The target is an FlgD Ig-like domain-containing protein from Candidatus Cloacimonas sp., and the sequence studied may represent a single domain. Its binding site spans several β-strands and their adjoining loops. The binder is an antibody Fv, comprising heavy-chain (HC) and light-chain (LC) variable domains.

Target sequence: MEKSAPVKLDIYNIKGQKVRSLADEVYTGRIHAIDWDAKDDHGRACSSGVYYLRVISGGMSSKHKMLLIK

Starting design: VH: QVQLVQSGAEVKKPGASVKVSCRASGYSIRDIQISWVRQAPGQGLEWMGWIDAFFRDSDYSQKLQGRVTMTTDTSTNTVYMELRTLQSDDTAVYYCARNLNGDDGDDFSNSMDVWGQGTTVTVSS VL: DVVMTQSPLSLPVTLGQPASISCRSSQSLEHSIFGTQLNWFQQGPGQSPRRLIYKASNRDSGVPDRFSGSGSGTDFTLKISRVEAEDVGVYYCMQNYQAPVTFGGGTKVEIK

In silico complex, binder last:
Amino acid sequence: MEKSAPVKLDIYNIKGQKVRSLADEVYTGRIHAIDWDAKDDHGRACSSGVYYLRVISGGMSSKHKMLLIK
Amino acid sequence: QVQLVQSGAEVKKPGASVKVSCRASGYSIRDIQISWVRQAPGQGLEWMGWIDAFFRDSDYSQKLQGRVTMTTDTSTNTVYMELRTLQSDDTAVYYCARNLNGDDGDDFSNSMDVWGQGTTVTVSS
Amino acid sequence: DVVMTQSPLSLPVTLGQPASISCRSSQSLEHSIFGTQLNWFQQGPGQSPRRLIYKASNRDSGVPDRFSGSGSGTDFTLKISRVEAEDVGVYYCMQNYQAPVTFGGGTKVEIK
Repeated sequence: MEKSAPVKLDIYNIKGQKVRSLADEVYTGRIHAIDWDAKDDHGRACSSGVYYLRVISGGMSSKHKMLLIK
Repeated sequence: QVQLVQSGAEVKKPGASVKVSCRASGYSIRDIQISWVRQAPGQGLEWMGWIDAFFRDSDYSQKLQGRVTMTTDTSTNTVYMELRTLQSDDTAVYYCARNLNGDDGDDFSNSMDVWGQGTTVTVSS
Repeated sequence: DVVMTQSPLSLPVTLGQPASISCRSSQSLEHSIFGTQLNWFQQGPGQSPRRLIYKASNRDSGVPDRFSGSGSGTDFTLKISRVEAEDVGVYYCMQNYQAPVTFGGGTKVEIK
């Protein structure tokens, strides 16, 4: 019984500003690793530091801390 | 120790507004989400919506859309819920509840693990 | 909206006896990322709700081991192995699979 809910994956900086949309409405019964190339929505390199992955599904939201090291 | 302390009881007339405060201690409100839940006398629990100070967004139940506004004040670590155009069936105990954003594996949700003490709002003519 | 149906509505129990509360959802609560999005709450008389169980079967810190949750998909159960006087109150299930967050109608546990 493996029905996936659609998810939206966005990257935010420490100020709460969205820097990248990684996925919009990904449907999967199993979660695979999703790579971030450390670039913003304009293709520009992001600086080293703390970022947050926001996972949104069904109007529910989570925040996951990440550290980018270059 | 995390606590949520709410403002005191309110008595209102139909058509008025009420603004309930929820002050967090032990954590910054930027690190948590706050949901609001109400309970009419002798009734069950009704979700009203949530607010996230970090992402600066909120989501309200469809039933209350247009009448409810949630705001934050990070300088006082406080969340507010305002309900406008009160009717008698808005008489309830109003709770704020904390959601931790999950980093513990697949544990992720608006899970309401810490609750405020509740604020009684009575709407009568 | 996800409809949560609890049974029974009222559960009189003799002290020291087991109690079992059922919760059914109108759709599966199994999320591929977040796991089982079903929670149980206890509300004593005149008190705020207190979370007992998250993700269907995980007890919160400080919750006695006489409480256990089980189930998956659309069918869930909260069990109290030996009811104590302090367990009196109303128990609610809640889904946080999708907005709007919805609660079951509650089960009132009383000592008889």

Numbering is sequential along each chain, and residues without an HC or LC label belong to the target. All structures and outcomes described here come from modelling, and none has been measured experimentally.

Initially, HC Phe54 and HC Phe55 lie against Lys63 and its surroundings, while HC Asp57 forms a salt bridge with Arg54. CDR-L1 meets Val7, Ile31 and Val55, and CDR-L3 covers the Gly58–Met60 turn. Each round is compared with the baseline, the best design up to that point.

## Round 1: HC 101 and LC 33

With valine in place of HC Asn101 and threonine in place of LC Ile33, the binder is predicted to engage the target far less tightly than the baseline does. The smaller, more polar threonine keeps Ile31 but loses Val7. Valine adds packing on Ser62, yet the pose shifts, and HC Arg30 and HC Gln33 lose their hydrogen bonds to the target.

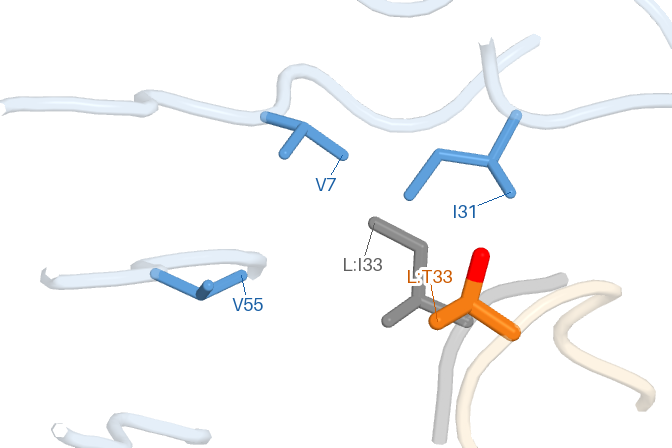
Threonine in place of LC Ile33 near Val7, Ile31 and Val55, with the old side chain gray, the new one orange and target residues blue. Each close-up shows one of several predicted models, with close polar atoms joined by dashes; the discussion ignores those that don't recur across predictions.

## Round 2: LC 33 and 97

Leucine in place of LC Ile33, with phenylalanine in place of LC Tyr97, looks neutral in the predictions. Leucine preserves the packing on Val7 and Ile31, suggesting that this nonpolar patch accepts either aliphatic shape. Phenylalanine only grazes Ala5, against which tyrosine rests.

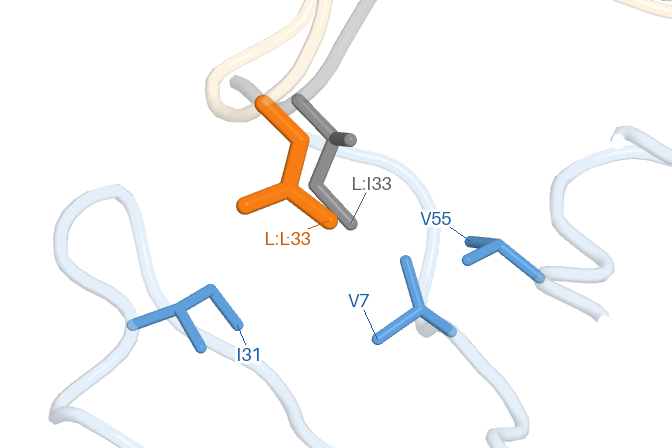
Leucine in place of LC Ile33, with Val7, Ile31 and Val55.

## Round 3: CDR-H2 and LC aromatics

On introducing tryptophan in place of HC Phe54, threonine in place of HC Asp57, tyrosine in place of LC Phe34 and glutamine in place of LC Tyr97, predicted binding suffers greatly. No reliable complex emerges, so the new contacts are unknown. Threonine lacks the charge to pair with Arg54, and tryptophan may crowd the Ile14–Tyr52 surface.

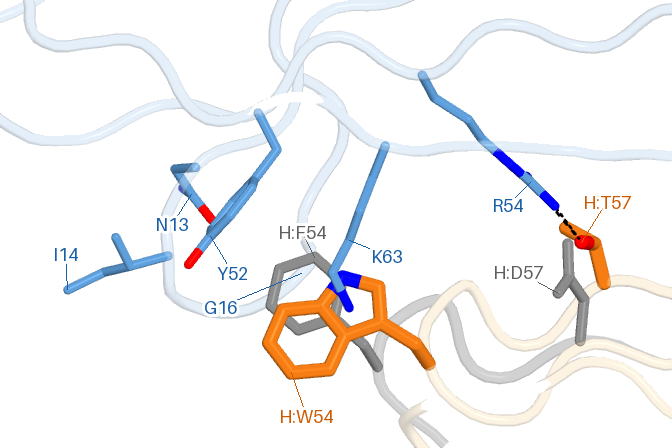
Tryptophan in place of HC Phe54 and threonine in place of HC Asp57, with Ile14, Tyr52, Arg54 and Lys63.

## Round 4: HC 50 and LC 98

Glutamine in place of HC Trp50 and phenylalanine in place of LC Gln98 probably make a worse binder, according to the model. Position 50 remains marginal, while the phenylalanine abandons glutamine's packing on Gly58. Despite a new backbone bond from LC Tyr97 to Gly59, LC Ala99 and LC Val101 lose their hold on Gly58 and Met60, suggesting a disturbed fit around the turn.

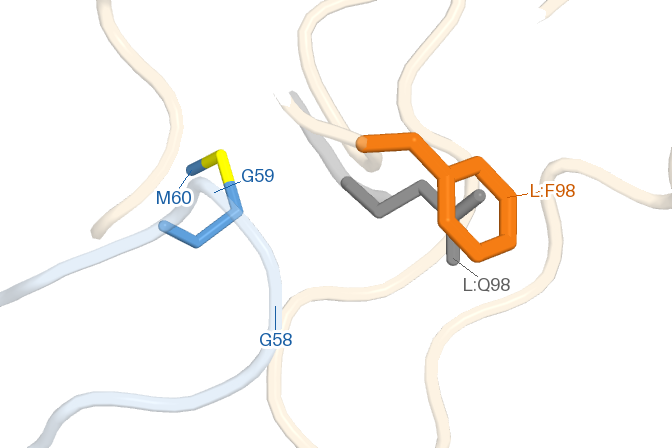
Phenylalanine in place of LC Gln98, with Gly58, Gly59 and Met60.

## Round 5: HC 59 and LC 30

The binder bearing glycine in place of HC Asp59 and glutamine in place of LC Glu30 is expected to engage the target about as tightly as the baseline. Neither position has a firm contact before or after, which may explain the tolerance, although HC Gln33 loses its hydrogen bond to Ser61.

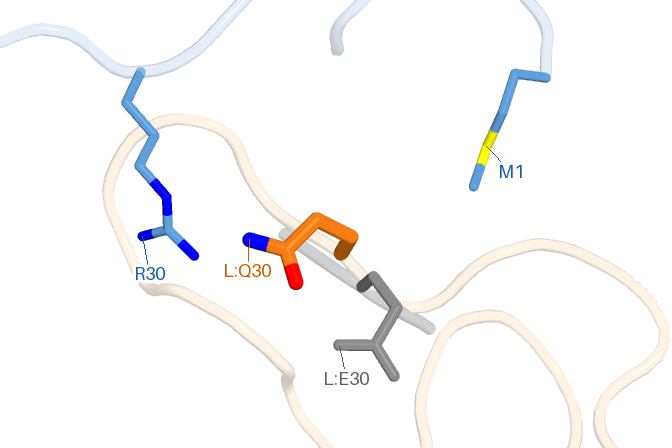
Glutamine in place of LC Glu30, with Met1 and Arg30.

## Round 6: HC 55 and 110

Leucine in place of HC Phe55, with tryptophan in place of HC Asn110, looks like a step backward in predicted binding. Leucine still meets Tyr12, Arg54 and Lys63, tryptophan still meets Met60, and salt bridges appear elsewhere. The contacts do not explain the decline, although a flat ring may fit these long side chains better than leucine does.

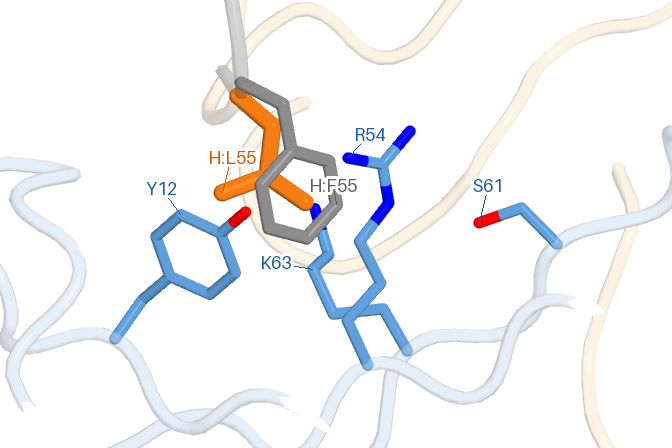
Leucine in place of HC Phe55, with Tyr12, Arg54 and Lys63.

## Round 7: HC 54 and 108, LC 28 and 99

With methionine in place of HC Phe54, histidine in place of HC Phe108, valine in place of LC Ser28 and tyrosine in place of LC Ala99, predicted binding suffers. Methionine retains Tyr52 but gives up Ile14, Gly16 and Lys63, perhaps because it lacks the ring's breadth. Tyrosine loses alanine's backbone bond to Gly58, histidine and valine find no stable partner, and the pose shifts.

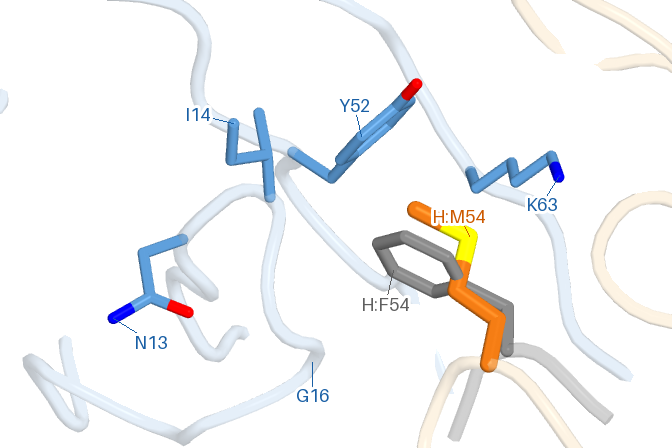
Methionine in place of HC Phe54, with Ile14, Gly16, Tyr52 and Lys63.

## Round 8: HC 31 and 57

Phenylalanine in place of HC Asp31 and alanine in place of HC Asp57 give a binder predicted to be weaker. The backbone at position 31 gains a hydrogen bond to Lys63 as that of HC Arg30 loses one. Alanine cannot maintain the salt bridge to Arg54, plausibly the greater cost.

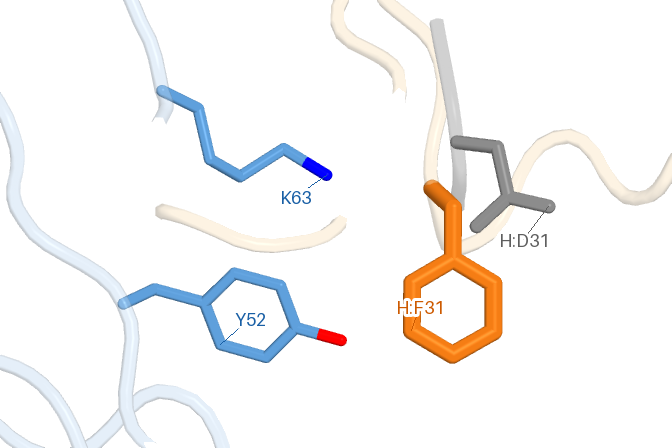
Phenylalanine in place of HC Asp31, with Tyr52 and Lys63.

## Round 9: HC 55, 57 and 101, LC 33

A binder carrying methionine in place of HC Phe55, glycine in place of HC Asp57, tyrosine in place of HC Asn101 and asparagine in place of LC Ile33 is predicted to bind far less tightly. Its placement is too uncertain to assign contacts. Removing Arg54's acidic partner and offering a polar amide to Val7 and Ile31 are both possible causes.

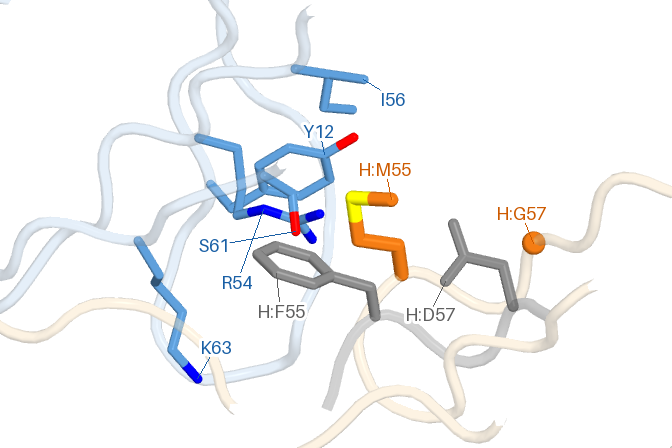
Methionine in place of HC Phe55 and glycine in place of HC Asp57, with Tyr12, Arg54 and Lys63.

## Round 10: HC 54, 103 and 108, LC 97

Combining tyrosine in place of HC Phe54, proline in place of HC Asp103, methionine in place of HC Phe108 and lysine in place of LC Tyr97 looks like a setback in the model. The new tyrosine keeps phenylalanine's packing and adds hydrogen bonds to the Asn13 and Gly16 backbone. However, both CDR-H3 positions lose their faint contacts and lysine leaves Ala5, so any benefit at position 54 may be masked.

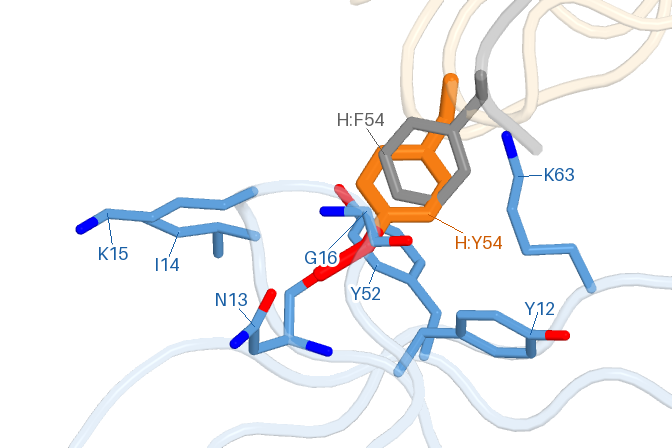
Tyrosine in place of HC Phe54, with Asn13, Ile14, Gly16, Tyr52 and Lys63.

## Round 11: HC 101 and LC 34

With glutamine in place of both HC Asn101 and LC Phe34, predicted binding improves. HC Gln101, a methylene longer than asparagine, packs on Ser62 as well as Lys63 and hydrogen-bonds to the Lys63 backbone. LC Gln34 retains the Val55 contact and bonds to Ser62, while HC Gly102 gains a backbone bond to Lys65. Flexible amides seem suited to this polar strand, though their contributions cannot be separated. Both mutations enter the baseline.

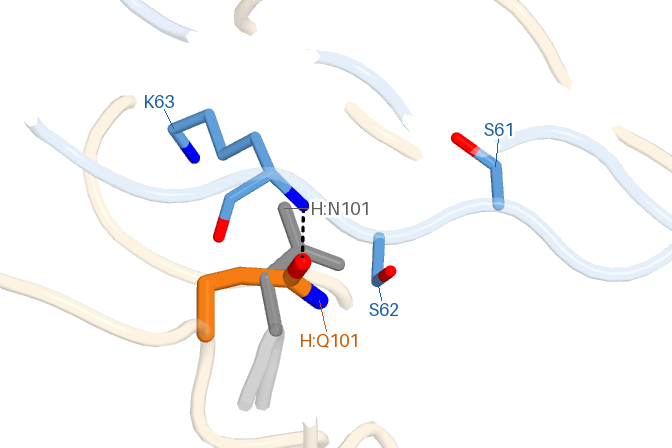
Glutamine in place of HC Asn101, with Ser61, Ser62 and Lys63.

## Round 12: HC 57 and LC 35

Phenylalanine in place of HC Asp57 and isoleucine in place of LC Gly35 probably yield a much worse binder, as the model finds no dependable pose. Arg54 again loses its countercharge, and a branched side chain may not fit where glycine skirts the target's Arg30.

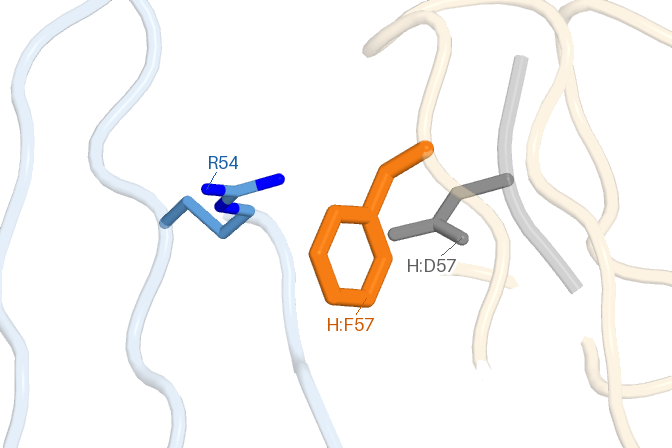
Phenylalanine in place of HC Asp57, with Arg54.

## Round 13: HC 30 and 52, LC 28 and 96

With glycine in place of HC Arg30, glutamate in place of HC Asp52, alanine in place of LC Ser28 and leucine in place of LC Asn96, the binder is expected to engage far less tightly. Locally, glycine's backbone bonds to Lys63, glutamate reaches Arg54 and Ser61, and leucine settles on Met60, while alanine stays unengaged. Losses elsewhere may outweigh these gains: the baseline's hydrogen bonds from HC Trp50 to Gly59 and HC Gly102 to Lys65 disappear, as does LC Ser32's packing on Tyr27.

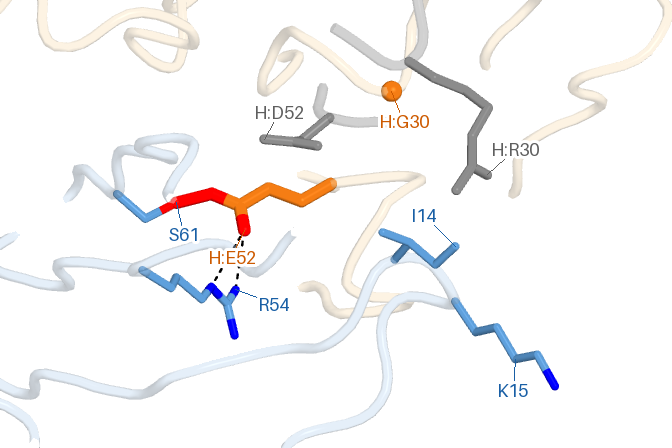
Glycine in place of HC Arg30 and glutamate in place of HC Asp52, with Ile14, Arg54 and Ser61.

## Round 14: HC 108 and 110, LC 32 and 97

The mutant with leucine in place of HC Phe108, aspartate in place of HC Asn110, lysine in place of LC Ser32 and tryptophan in place of LC Tyr97 looks weaker in the predictions. Leucine keeps His64, but aspartate drifts from the target and tryptophan loses tyrosine's hydrogen bond to Ala5. Lysine forfeits serine's packing on Tyr27 and backbone bond to Ile31, perhaps being too long, or repelled by the target's Arg30.

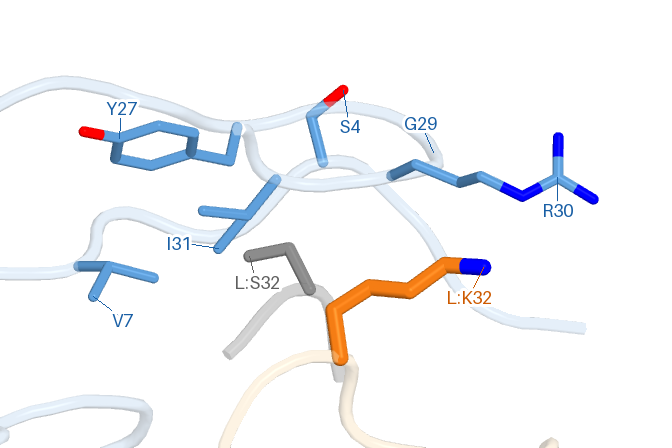
Lysine in place of LC Ser32, with Tyr27, Gly29, Arg30 and Ile31.

## Round 15: HC 55, 59, 106 and 107

On introducing glutamate in place of HC Phe55, tyrosine in place of HC Asp59, isoleucine in place of HC Asp106 and leucine in place of HC Asp107, computed binding falls sharply. Glutamate pairs with Lys63 but loses Tyr12, and tyrosine remains peripheral. Isoleucine reaches His64, while leucine packs on Tyr52 and Lys63, both now vacated by HC Phe54. These gains apparently cannot replace the aromatic packing of CDR-H2.

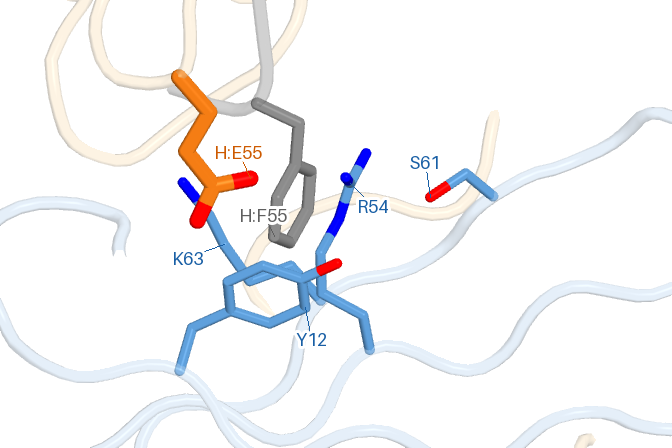
Glutamate in place of HC Phe55, with Tyr12, Arg54 and Lys63.

## Round 16: HC 30 and 31, LC 28 and 99

Alanine in place of HC Arg30, tyrosine in place of HC Asp31, isoleucine in place of LC Ser28 and threonine in place of LC Ala99 make a binder predicted to be stronger. Alanine surrenders only faint contacts, and tyrosine's backbone bonds to Lys63. Isoleucine packs on Lys3 as its neighbours also engage the target's N-terminus. Threonine keeps alanine's contacts and adds a hydrogen bond to the Gly58 backbone, suggesting that a small hydroxyl suits this exposed turn. Although HC Gly102 loses its Lys65 bond, all four mutations are carried forward, with none individually credited.

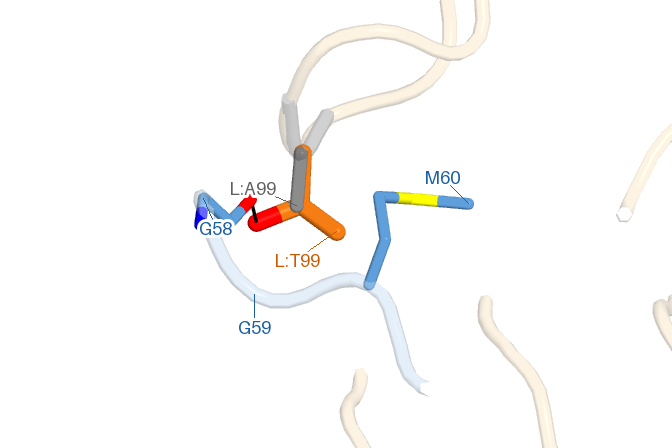
Threonine in place of LC Ala99, with Gly58, Gly59 and Met60.

## Round 17: HC 31, LC 30, 35 and 99

With isoleucine in place of HC Tyr31, alanine in place of LC Glu30, aspartate in place of LC Gly35 and isoleucine in place of LC Thr99, the binder is predicted to engage far less tightly. Position 31 loses its Lys63 bond, alanine no longer packs on Met1 and Glu2, and position 99 loses its hydroxyl's bond to Gly58. CDR-H3 also loosens from Ser61–Lys63. Aspartate's new salt bridge to the target's Arg30 apparently cannot compensate.

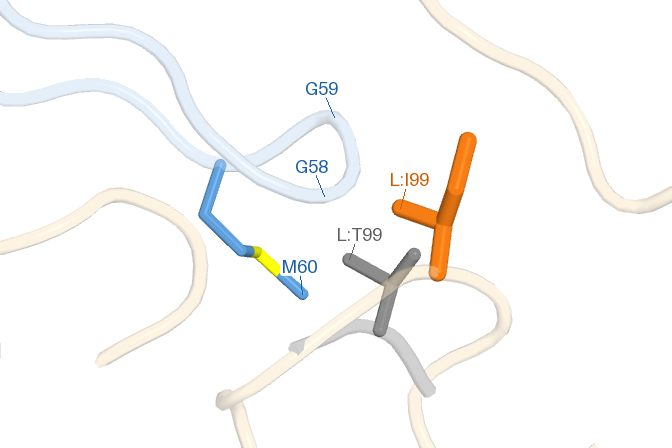
Isoleucine in place of LC Thr99, with Gly58, Gly59 and Met60.

## The resulting design

The best design is that of round 16, which retains the glutamines from round 11. Its interface is confidently modelled, and it is predicted to bind far better than the starting design.

Final design: VH: QVQLVQSGAEVKKPGASVKVSCRASGYSIAYIQISWVRQAPGQGLEWMGWIDAFFRDSDYSQKLQGRVTMTTDTSTNTVYMELRTLQSDDTAVYYCARNLQGDDGDDFSNSMDVWGQGTTVTVSS VL: DVVMTQSPLSLPVTLGQPASISCRSSQILEHSIQGTQLNWFQQGPGQSPRRLIYKASNRDSGVPDRFSGSGSGTDFTLKISRVEAEDVGVYYCMQNYQTPVTFGGGTKVEIK

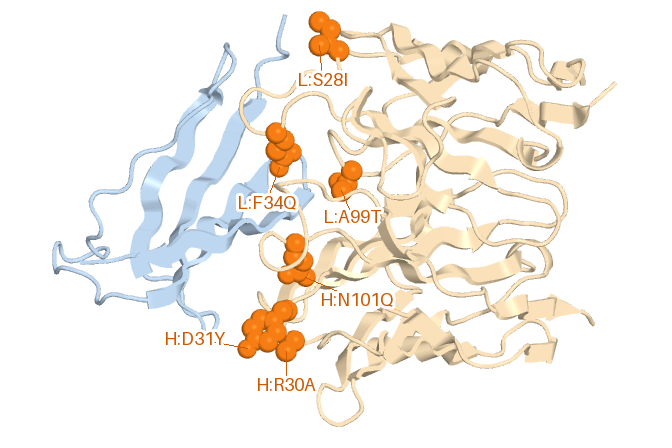
The whole final complex, with the target pale blue, the binder pale orange and side chains that differ from the start as orange spheres.

The predictions favor aromatic packing beside an acidic anchor: phenylalanines at HC 54 and 55 cover Tyr12, Ile14, Tyr52 and Lys63, while HC Asp57 pairs with Arg54. Along Ser61–Lys63 they favor neutral polar side chains, including HC Gln33, HC Gln101, HC Asn110 and LC Gln34, with HC Phe108 covering Val55 and His64. LC 33 suits an aliphatic residue against Val7 and Ile31, LC 32 a small polar one beside Tyr27, and LC 99 a small hydroxyl at the Gly58 turn. LC Ile28, Glu30 and Tyr97 extend the interface onto the target's N-terminus.

The predictions disfavor removing the charge at HC 57, replacing the CDR-H2 rings with nonaromatic residues, making LC 33 polar, enlarging LC Gly35 or LC Ser32, and placing bulky hydrophobic groups at LC 98 or 99. Because every round combines mutations, these preferences remain inferences. Across them, a new salt bridge appears to be a poor exchange for established packing and backbone hydrogen bonds.